Interviewer: A phenylalanine on a target strand pairs its backbone with the binder's at this site. The target is a DUF1433 domain-containing protein from Listeria: MKHLENRALFNEQKEKVTLYLKHNIPDFKTVTFTNEEFNPIGISIDGYINTDKNLSFTAGKDVKIFSCSDELDKMFKEPRKGYDEILSGLKSYED

The starting nanobody, numbered sequentially rather than by an antibody scheme, is: EVQLVESGGGLVQAGGSLRLSCVASGITVSRGIFAWYRQPPGNERDWVATIARRGTSYADSVKGRFTVSRDNAKNTLYLQMNSLEPEDTATYYCWDLKSSIWGQGTLVTVSS

Computed backbone of the complex, before any changes:
């Protein structure tokens, strides 16, 4: 049914978001997902890391786009790698 | 309250360029996810591009011709449109993911 298919799709995307966070944030410990939805840009997934709601983010499909709080942004190592680059091991993405 | 105000639309000949602006208030463009859409006359609203703090994404029909950007100091989003074609004729809207607010739109007409 649609609910099961959507849940599987969002779970797949949450795994991608987790890999992205783990790889790009040296102090990453945990992620908590707070929302997922379809919207005019496609899929968005909200959450925060390390049990701290001030370390919040919103990610698009396959983590091709990512926005976050100033506090979380400061925790990223540089240069940052996109999800496809992490999977392939080849490239980093800039703003 | 959240407001988005587009400007910069107008009449331009095919092959020309135009830069659209979207001035935001009540939200901070550096922290959000925003998109540009367009609605050709008599047609549905089509996605054009998305911009976030990290990353951008483009519809296949505009890749290589359009570029999204932002100026955080002016709290403004931009859509740079190059190599314009008559099929780019549309009303262009900016959209904020978090609030789901649309701007009022700005008309772009590309003549052959």
């Amino acid at each position: 049914m649609k609910h099961l298919e959507n849940r599987a799709l969002f779970n797949e995307q949450k795994e991608k978001v987790t890999l992205y966070l783990k790889h790009n944030i040296p102090d990453f410990k945990t992620v908590t997902f707070t929302n997922e939805e379809f919207n005019p840009i496609g899929i968005s997934i909200d959450g925060y890391i390390n049990t701290d709601k001030n370390l919040s983010f919103t990610a698009g499909k396959d983590v091709k786009i990512f926005s976050c709080s100033d506090e979380l942004d400061k925790m990223f190592k540089e240069p940052r790698k996109g999800y496809d680059e992490i999977l392939s091991g080849l490239k980093s993405y800039e703003d | 309250e959240v407001q988005l105000v587009e400007s910069g639309g107008g009449l331009v000949q095919a092959g020309g360029s135009l830069r659209l602006s979207c001035v935001a208030s009540g939200i901070t463009v550096s922290r959000g996810i925003f998109a540009w859409y367009r609605q050709p006359p008599g047609n549905e609203r089509d996605w054009v591009a998305t911009i976030a703090r990290r990353g951008t994404s483009y519809a296949d029909s505009v890749k290589g011709r359009f570029t999204v950007s932002r100026d955080n100091a002016k709290n403004t989003l931009y859509l740079q449109m190059n190599s314009l074609e008559p099929e780019d004729t549309a009303t262009y809207y900016c959209w904020d993911l978090k609030s789901s607010i649309w701007g009022q739109g700005t008309l772009v007409t590309v003549s052959s």

Designer: That is the target's Phe66, held by the binder's CDR2 loop. Every structure and binding effect here comes from computation, with nothing measured.

Interviewer: Is serine 57 to aspartate, in CDR2, a gain or a loss?

Designer: A predicted wash, so the parent sequence stays. Serine grazes the target's Ile65, and aspartate only brushes that and Lys64. A new salt bridge from binder Arg54 to target Glu78 brings no evident benefit.

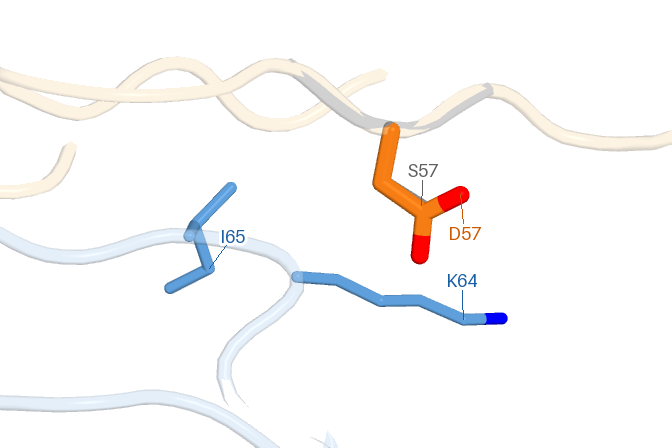
Serine 57 to aspartate near target Lys64 and Ile65, with the old side chain gray, the new orange and target residues blue. The close-ups each come from a single predicted structure, whose polar contacts are dashed; the discussion ignores those that don't recur across predictions.

Interviewer: Does isoleucine 33 to proline, in CDR1, tighten or loosen binding?

Designer: The prediction is much looser. Isoleucine rests against the target's Thr58, Ile65 and Ser67. The variant has no reliable placement, leaving the cause unclear.

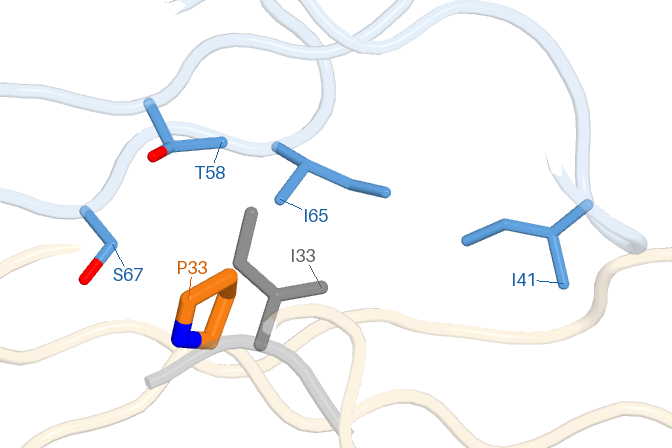
Isoleucine 33 to proline near target Thr58, Ile65 and Ser67.

Interviewer: How does arginine 54 to tyrosine, with leucine 97 to asparagine in CDR3, rank against the parent sequence?

Designer: It is predicted stronger and becomes the parent sequence. Arginine bridges to the target's Asp73 but crowds the like-charged Arg80. Tyrosine hydrogen-bonds to both and stays against Phe66, plausibly easing repulsion. Asn97 trades leucine's packing for hydrogen bonds to target Asn39 and Ser44. Either swap could be responsible.

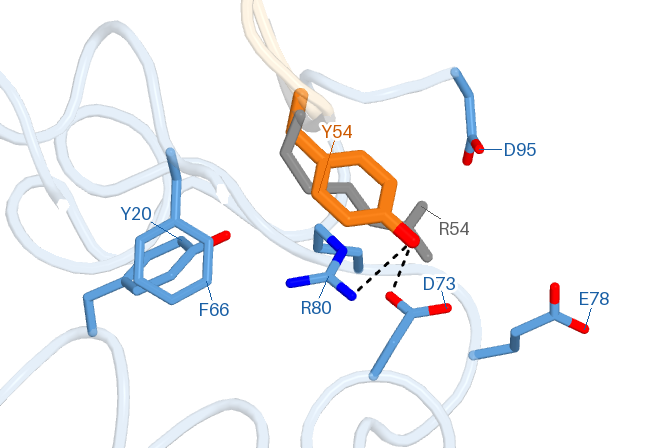
Arginine 54 to tyrosine near target Phe66, Asp73 and Arg80.

Interviewer: What do glycine 32 to tyrosine and glycine 55 to glutamine do to the complex?

Designer: They weaken it greatly in the model, leaving no dependable pose. In the parent sequence, Gly32's backbone bonds to target Ser67, while Gly55 skims Lys64 and Ile65. Either glycine might supply needed room or flexibility.

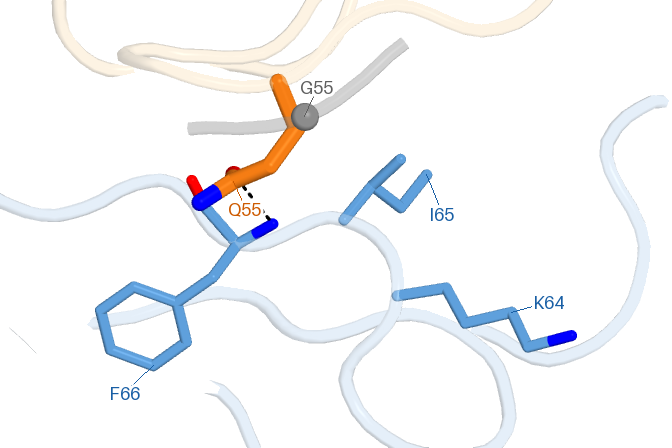
Glycine 55 to glutamine near target Lys64, Ile65 and Phe66.

Interviewer: Glycine 32 to alanine, again with glycine 55 to glutamine: gain or loss?

Designer: A large predicted loss, again without a settled pose. Shrinking the replacement at 32 rescues nothing, which casts suspicion on the shared glutamine.

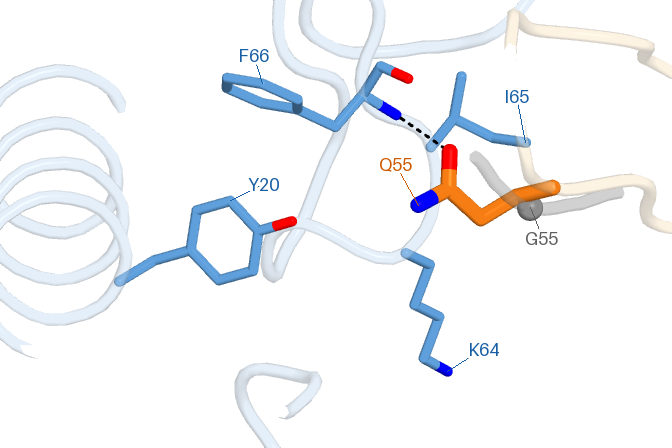
Glycine 55 to glutamine near target Tyr20, Lys64, Ile65 and Phe66.

Interviewer: With isoleucine 33 to tyrosine and tyrosine 54 to lysine, is binding tighter or looser?

Designer: Far looser, as modelled. Tyr33 reaches further than isoleucine, bonding to the target's Gly60 backbone. But Lys54 loses the hydrogen bonds to target Asp73 and Arg80 and puts positive charge back beside Arg80. That may hurt, though the swaps aren't separated.

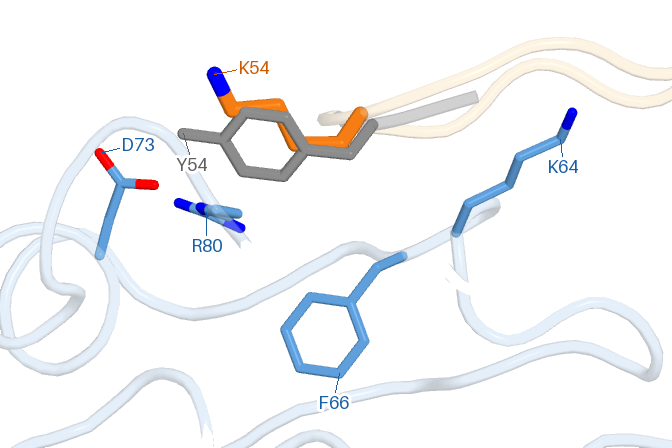
Tyrosine 54 to lysine near target Phe66, Asp73 and Arg80.

Interviewer: Which binds more strongly, glycine 32 to tyrosine alone or the parent sequence?

Designer: The variant is predicted stronger and is carried forward. Position 32 keeps just its backbone bond to target Ser67. Binder Arg31 leaves target Asp70 for Ser56 and Phe57, while Tyr54 and Asn97 each lose a hydrogen bond, so the contacts don't clearly explain the gain. It does implicate Gln55 in the earlier losses.

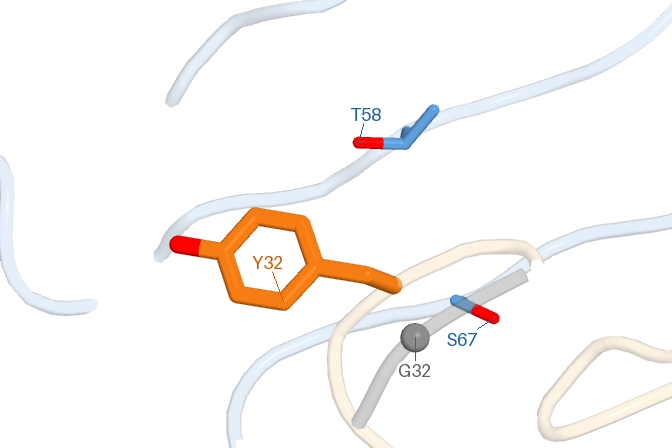
Glycine 32 to tyrosine near target Thr58 and Ser67.

Interviewer: What does isoleucine 33 to proline do to this new complex?

Designer: It is expected to weaken it severely. Isoleucine here contacts the target's Ile41, Thr58 and Ile65, and proline again yields no trustworthy arrangement.

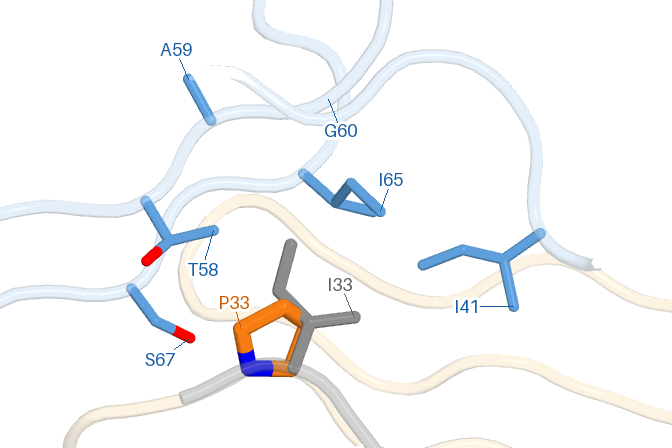
Isoleucine 33 to proline, overlaid on the parent pose near target Ile41, Thr58 and Ile65.

Interviewer: Are alanine 35 to valine and tyrosine 54 to asparagine a gain or a loss?

Designer: A heavy computed loss, with the pose uncertain. Ala35 only grazes target Ile41, whereas Tyr54 lies against Phe66, Asp73 and Arg80. Asparagine may be too small to replace that ring, or valine may disturb the binder's fold.

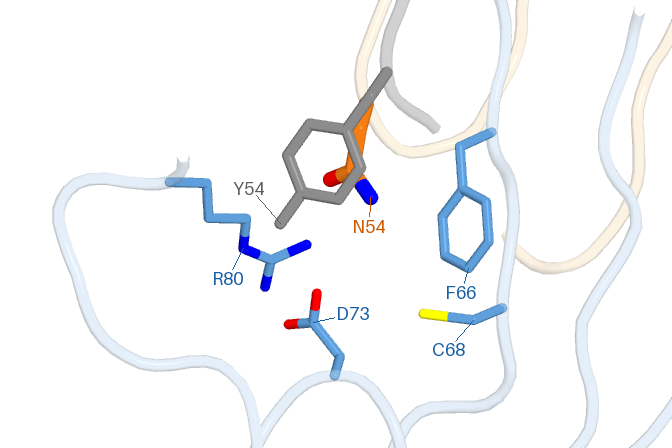
Tyrosine 54 to asparagine near target Phe66, Asp73 and Arg80.

Interviewer: Does arginine 53 to proline, in CDR2, tighten or loosen things?

Designer: It loosens predicted binding sharply. Arginine forms salt bridges with the target's Asp70 and Asp73 and hydrogen bonds with Phe66, Ser67 and Cys68. Proline, lacking both charge and a backbone NH, keeps only a contact with Ser67. Binder Arg31 returns to Asp70, apparently without compensating.

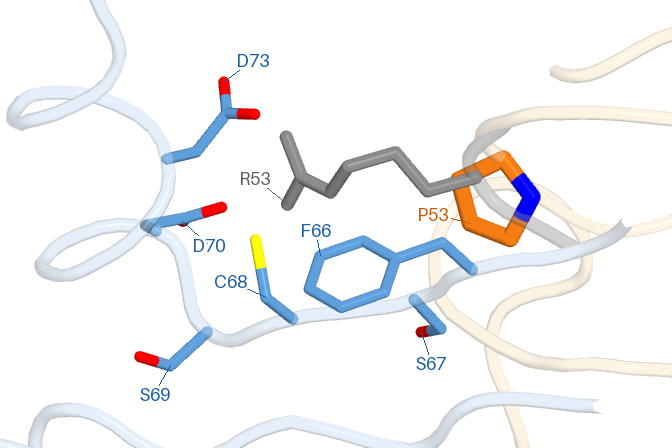
Arginine 53 to proline near target Phe66, Ser67, Asp70 and Asp73.

Interviewer: Rank threonine 50 to tyrosine, with tyrosine 54 to tryptophan, against the parent sequence.

Designer: The parent sequence is predicted stronger. Tyr50 turns threonine's faint contacts into hydrogen bonds with the target's Pro40 and Ile41 backbone. Trp54 still covers target Phe66 and Arg80 but loses Asp73, perhaps for want of tyrosine's hydroxyl. Neither swap is isolated.

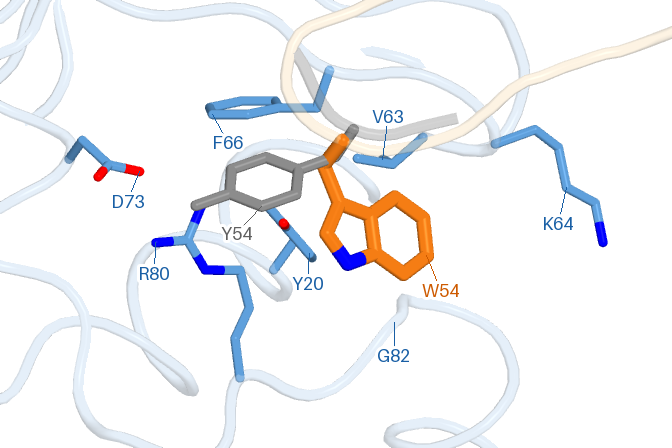
Tyrosine 54 to tryptophan near target Phe66, Asp73 and Arg80.

Interviewer: What do isoleucine 33 to proline and serine 57 to aspartate together do to the complex?

Designer: They strengthen it in the prediction, giving a new parent sequence. Pro33 keeps isoleucine's contacts with target Ile41, Thr58 and Ile65 and adds Ser67, though binder Tyr32 loses its bond there. Ser57 has no stable partner, but Asp57 forms a salt bridge with target Lys64. Since proline alone fares badly and aspartate alone is neutral in the starting design, they may depend on each other.

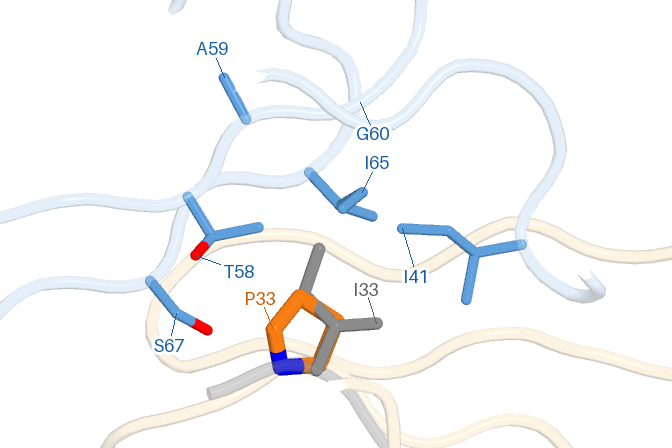
Isoleucine 33 to proline near target Ile41, Thr58, Ile65 and Ser67.

Interviewer: Is arginine 53 to asparagine a gain or a loss?

Designer: A large loss, by the prediction. Asparagine preserves the backbone bonds to target Phe66 and Ser67 but loses the Cys68 bond and both salt bridges. Backbone pairing therefore seems insufficient without a long, positive side chain reaching the target's Asp70 and Asp73.

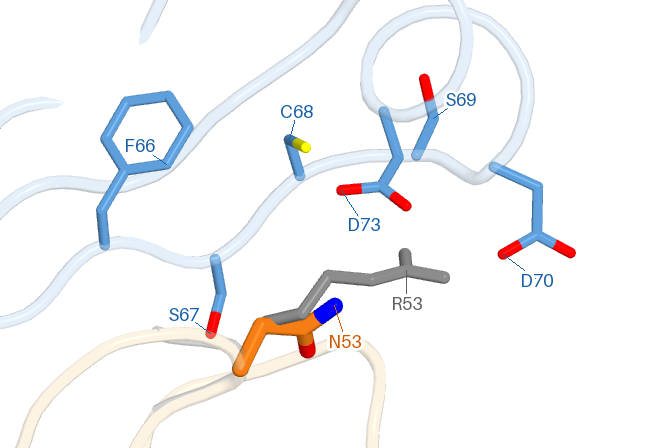
Arginine 53 to asparagine near target Phe66, Asp70 and Asp73.

Interviewer: With tyrosine 32 to asparagine and threonine 50 to serine, is binding tightened or loosened?

Designer: Greatly loosened in the model. Position 32 loses its faint touch on target Ser67. Serine, lacking threonine's methyl, keeps target Ile65 but gives up Ile41. The binder also shifts, and Asn97 loses its bond to target Ser44, so blame is hard to assign.

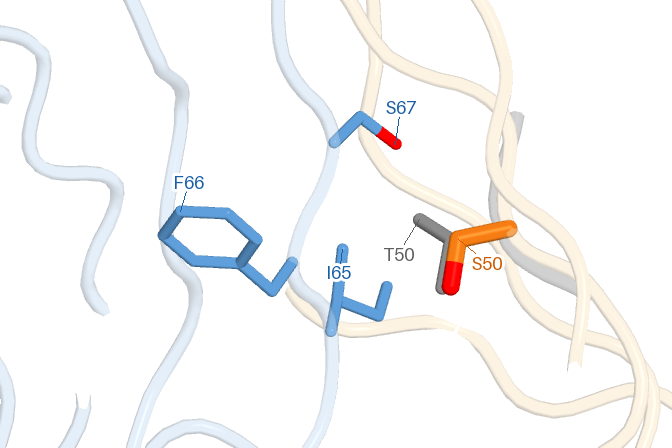
Threonine 50 to serine near target Ile65, Phe66 and Ser67, with the parent binder overlaid on the variant's pose.

Interviewer: How does arginine 31 to leucine, with threonine 50 to glycine, compare?

Designer: The parent sequence is predicted far stronger. Leu31 exchanges arginine's contacts with target Ser56, Cys68 and Ser69 for a backbone bond to Ser67. Gly50 loses target Ile41 and scarcely reaches Ile65, possibly leaving a hydrophobic gap. Both swaps may contribute.

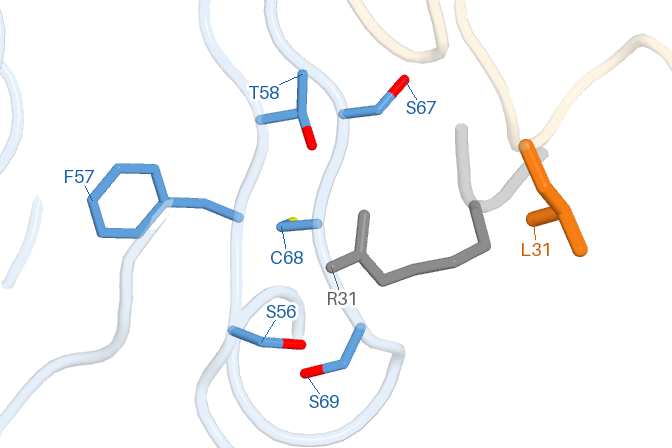
Arginine 31 to leucine near target Ser56, Ser67, Cys68 and Ser69.

Interviewer: What do threonine 50 to phenylalanine and tyrosine 54 to tryptophan do to the complex?

Designer: They weaken it drastically, as computed, and no credible pose emerges. Two bulkier residues may fit poorly where threonine meets the target's isoleucines and tyrosine bonds to its Asp73, but that is conjecture.

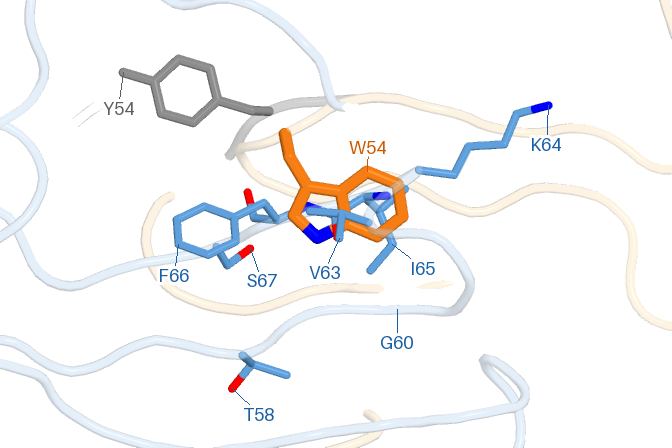
Tyrosine 54 to tryptophan, overlaid on the parent pose near target Lys64, Ile65 and Phe66.

Interviewer: Arginine 31 to glutamate, with asparagine 97 to leucine: gain or loss?

Designer: A predicted loss. Glu31 gives up target Ser56 and bonds to Asp70's backbone, but brings negative charge near Asp70 and Glu71. Leu97 forfeits the hydrogen bond to target Ser44. Repulsion, the missing bonds or both could explain it.

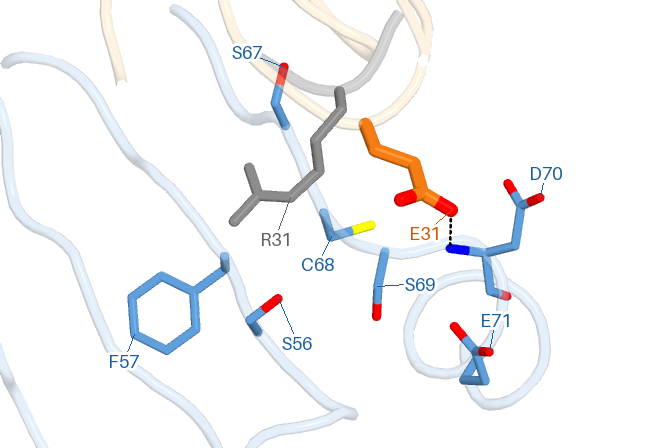
Arginine 31 to glutamate near target Ser56, Asp70 and Glu71.

Interviewer: Which design comes out best overall?

Designer: The one carrying Tyr32, Pro33, Tyr54, Asp57 and Asn97, with a confidently modelled interface and far stronger predicted binding than the start: EVQLVESGGGLVQAGGSLRLSCVASGITVSRYPFAWYRQPPGNERDWVATIARYGTDYADSVKGRFTVSRDNAKNTLYLQMNSLEPEDTATYYCWDNKSSIWGQGTLVTVSS

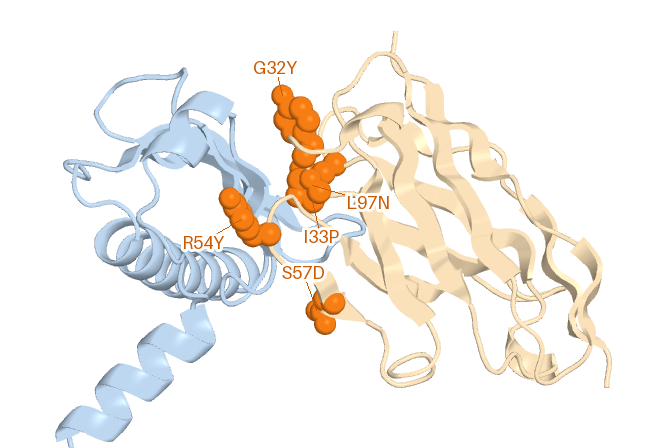
The final complex, with the target pale blue, the binder pale orange and side chains differing from the start as orange spheres.

Interviewer: What does this target want from a binder?

Designer: The predictions favor binder positions 53 and 54 pairing their backbones with target Phe66. Arginine at 53 has the clearest support, bridging to target Asp70 and Asp73. Tyrosine suits 54, offering a neutral ring beside target Arg80 and a hydrogen bond to Asp73.

Around them, the favored binder has Thr50 and Pro33 against target Ile41 and Ile65, provided the proline comes with Asp57 facing target Lys64. Tyr32 helps for unclear reasons. Polar Arg31 and Asn97 bond to target Ser56 and Ser44. The binder's Tyr37, Trp95 and Trp102 cover target Pro40, and Ala52 meets Ile65 and Phe66, though these four are never varied.

The predictions argue against replacing the binder's Arg53 and, more tentatively because those swaps come in pairs, against glutamine at 55, resizing 50, positive charge at 54 or negative charge at 31.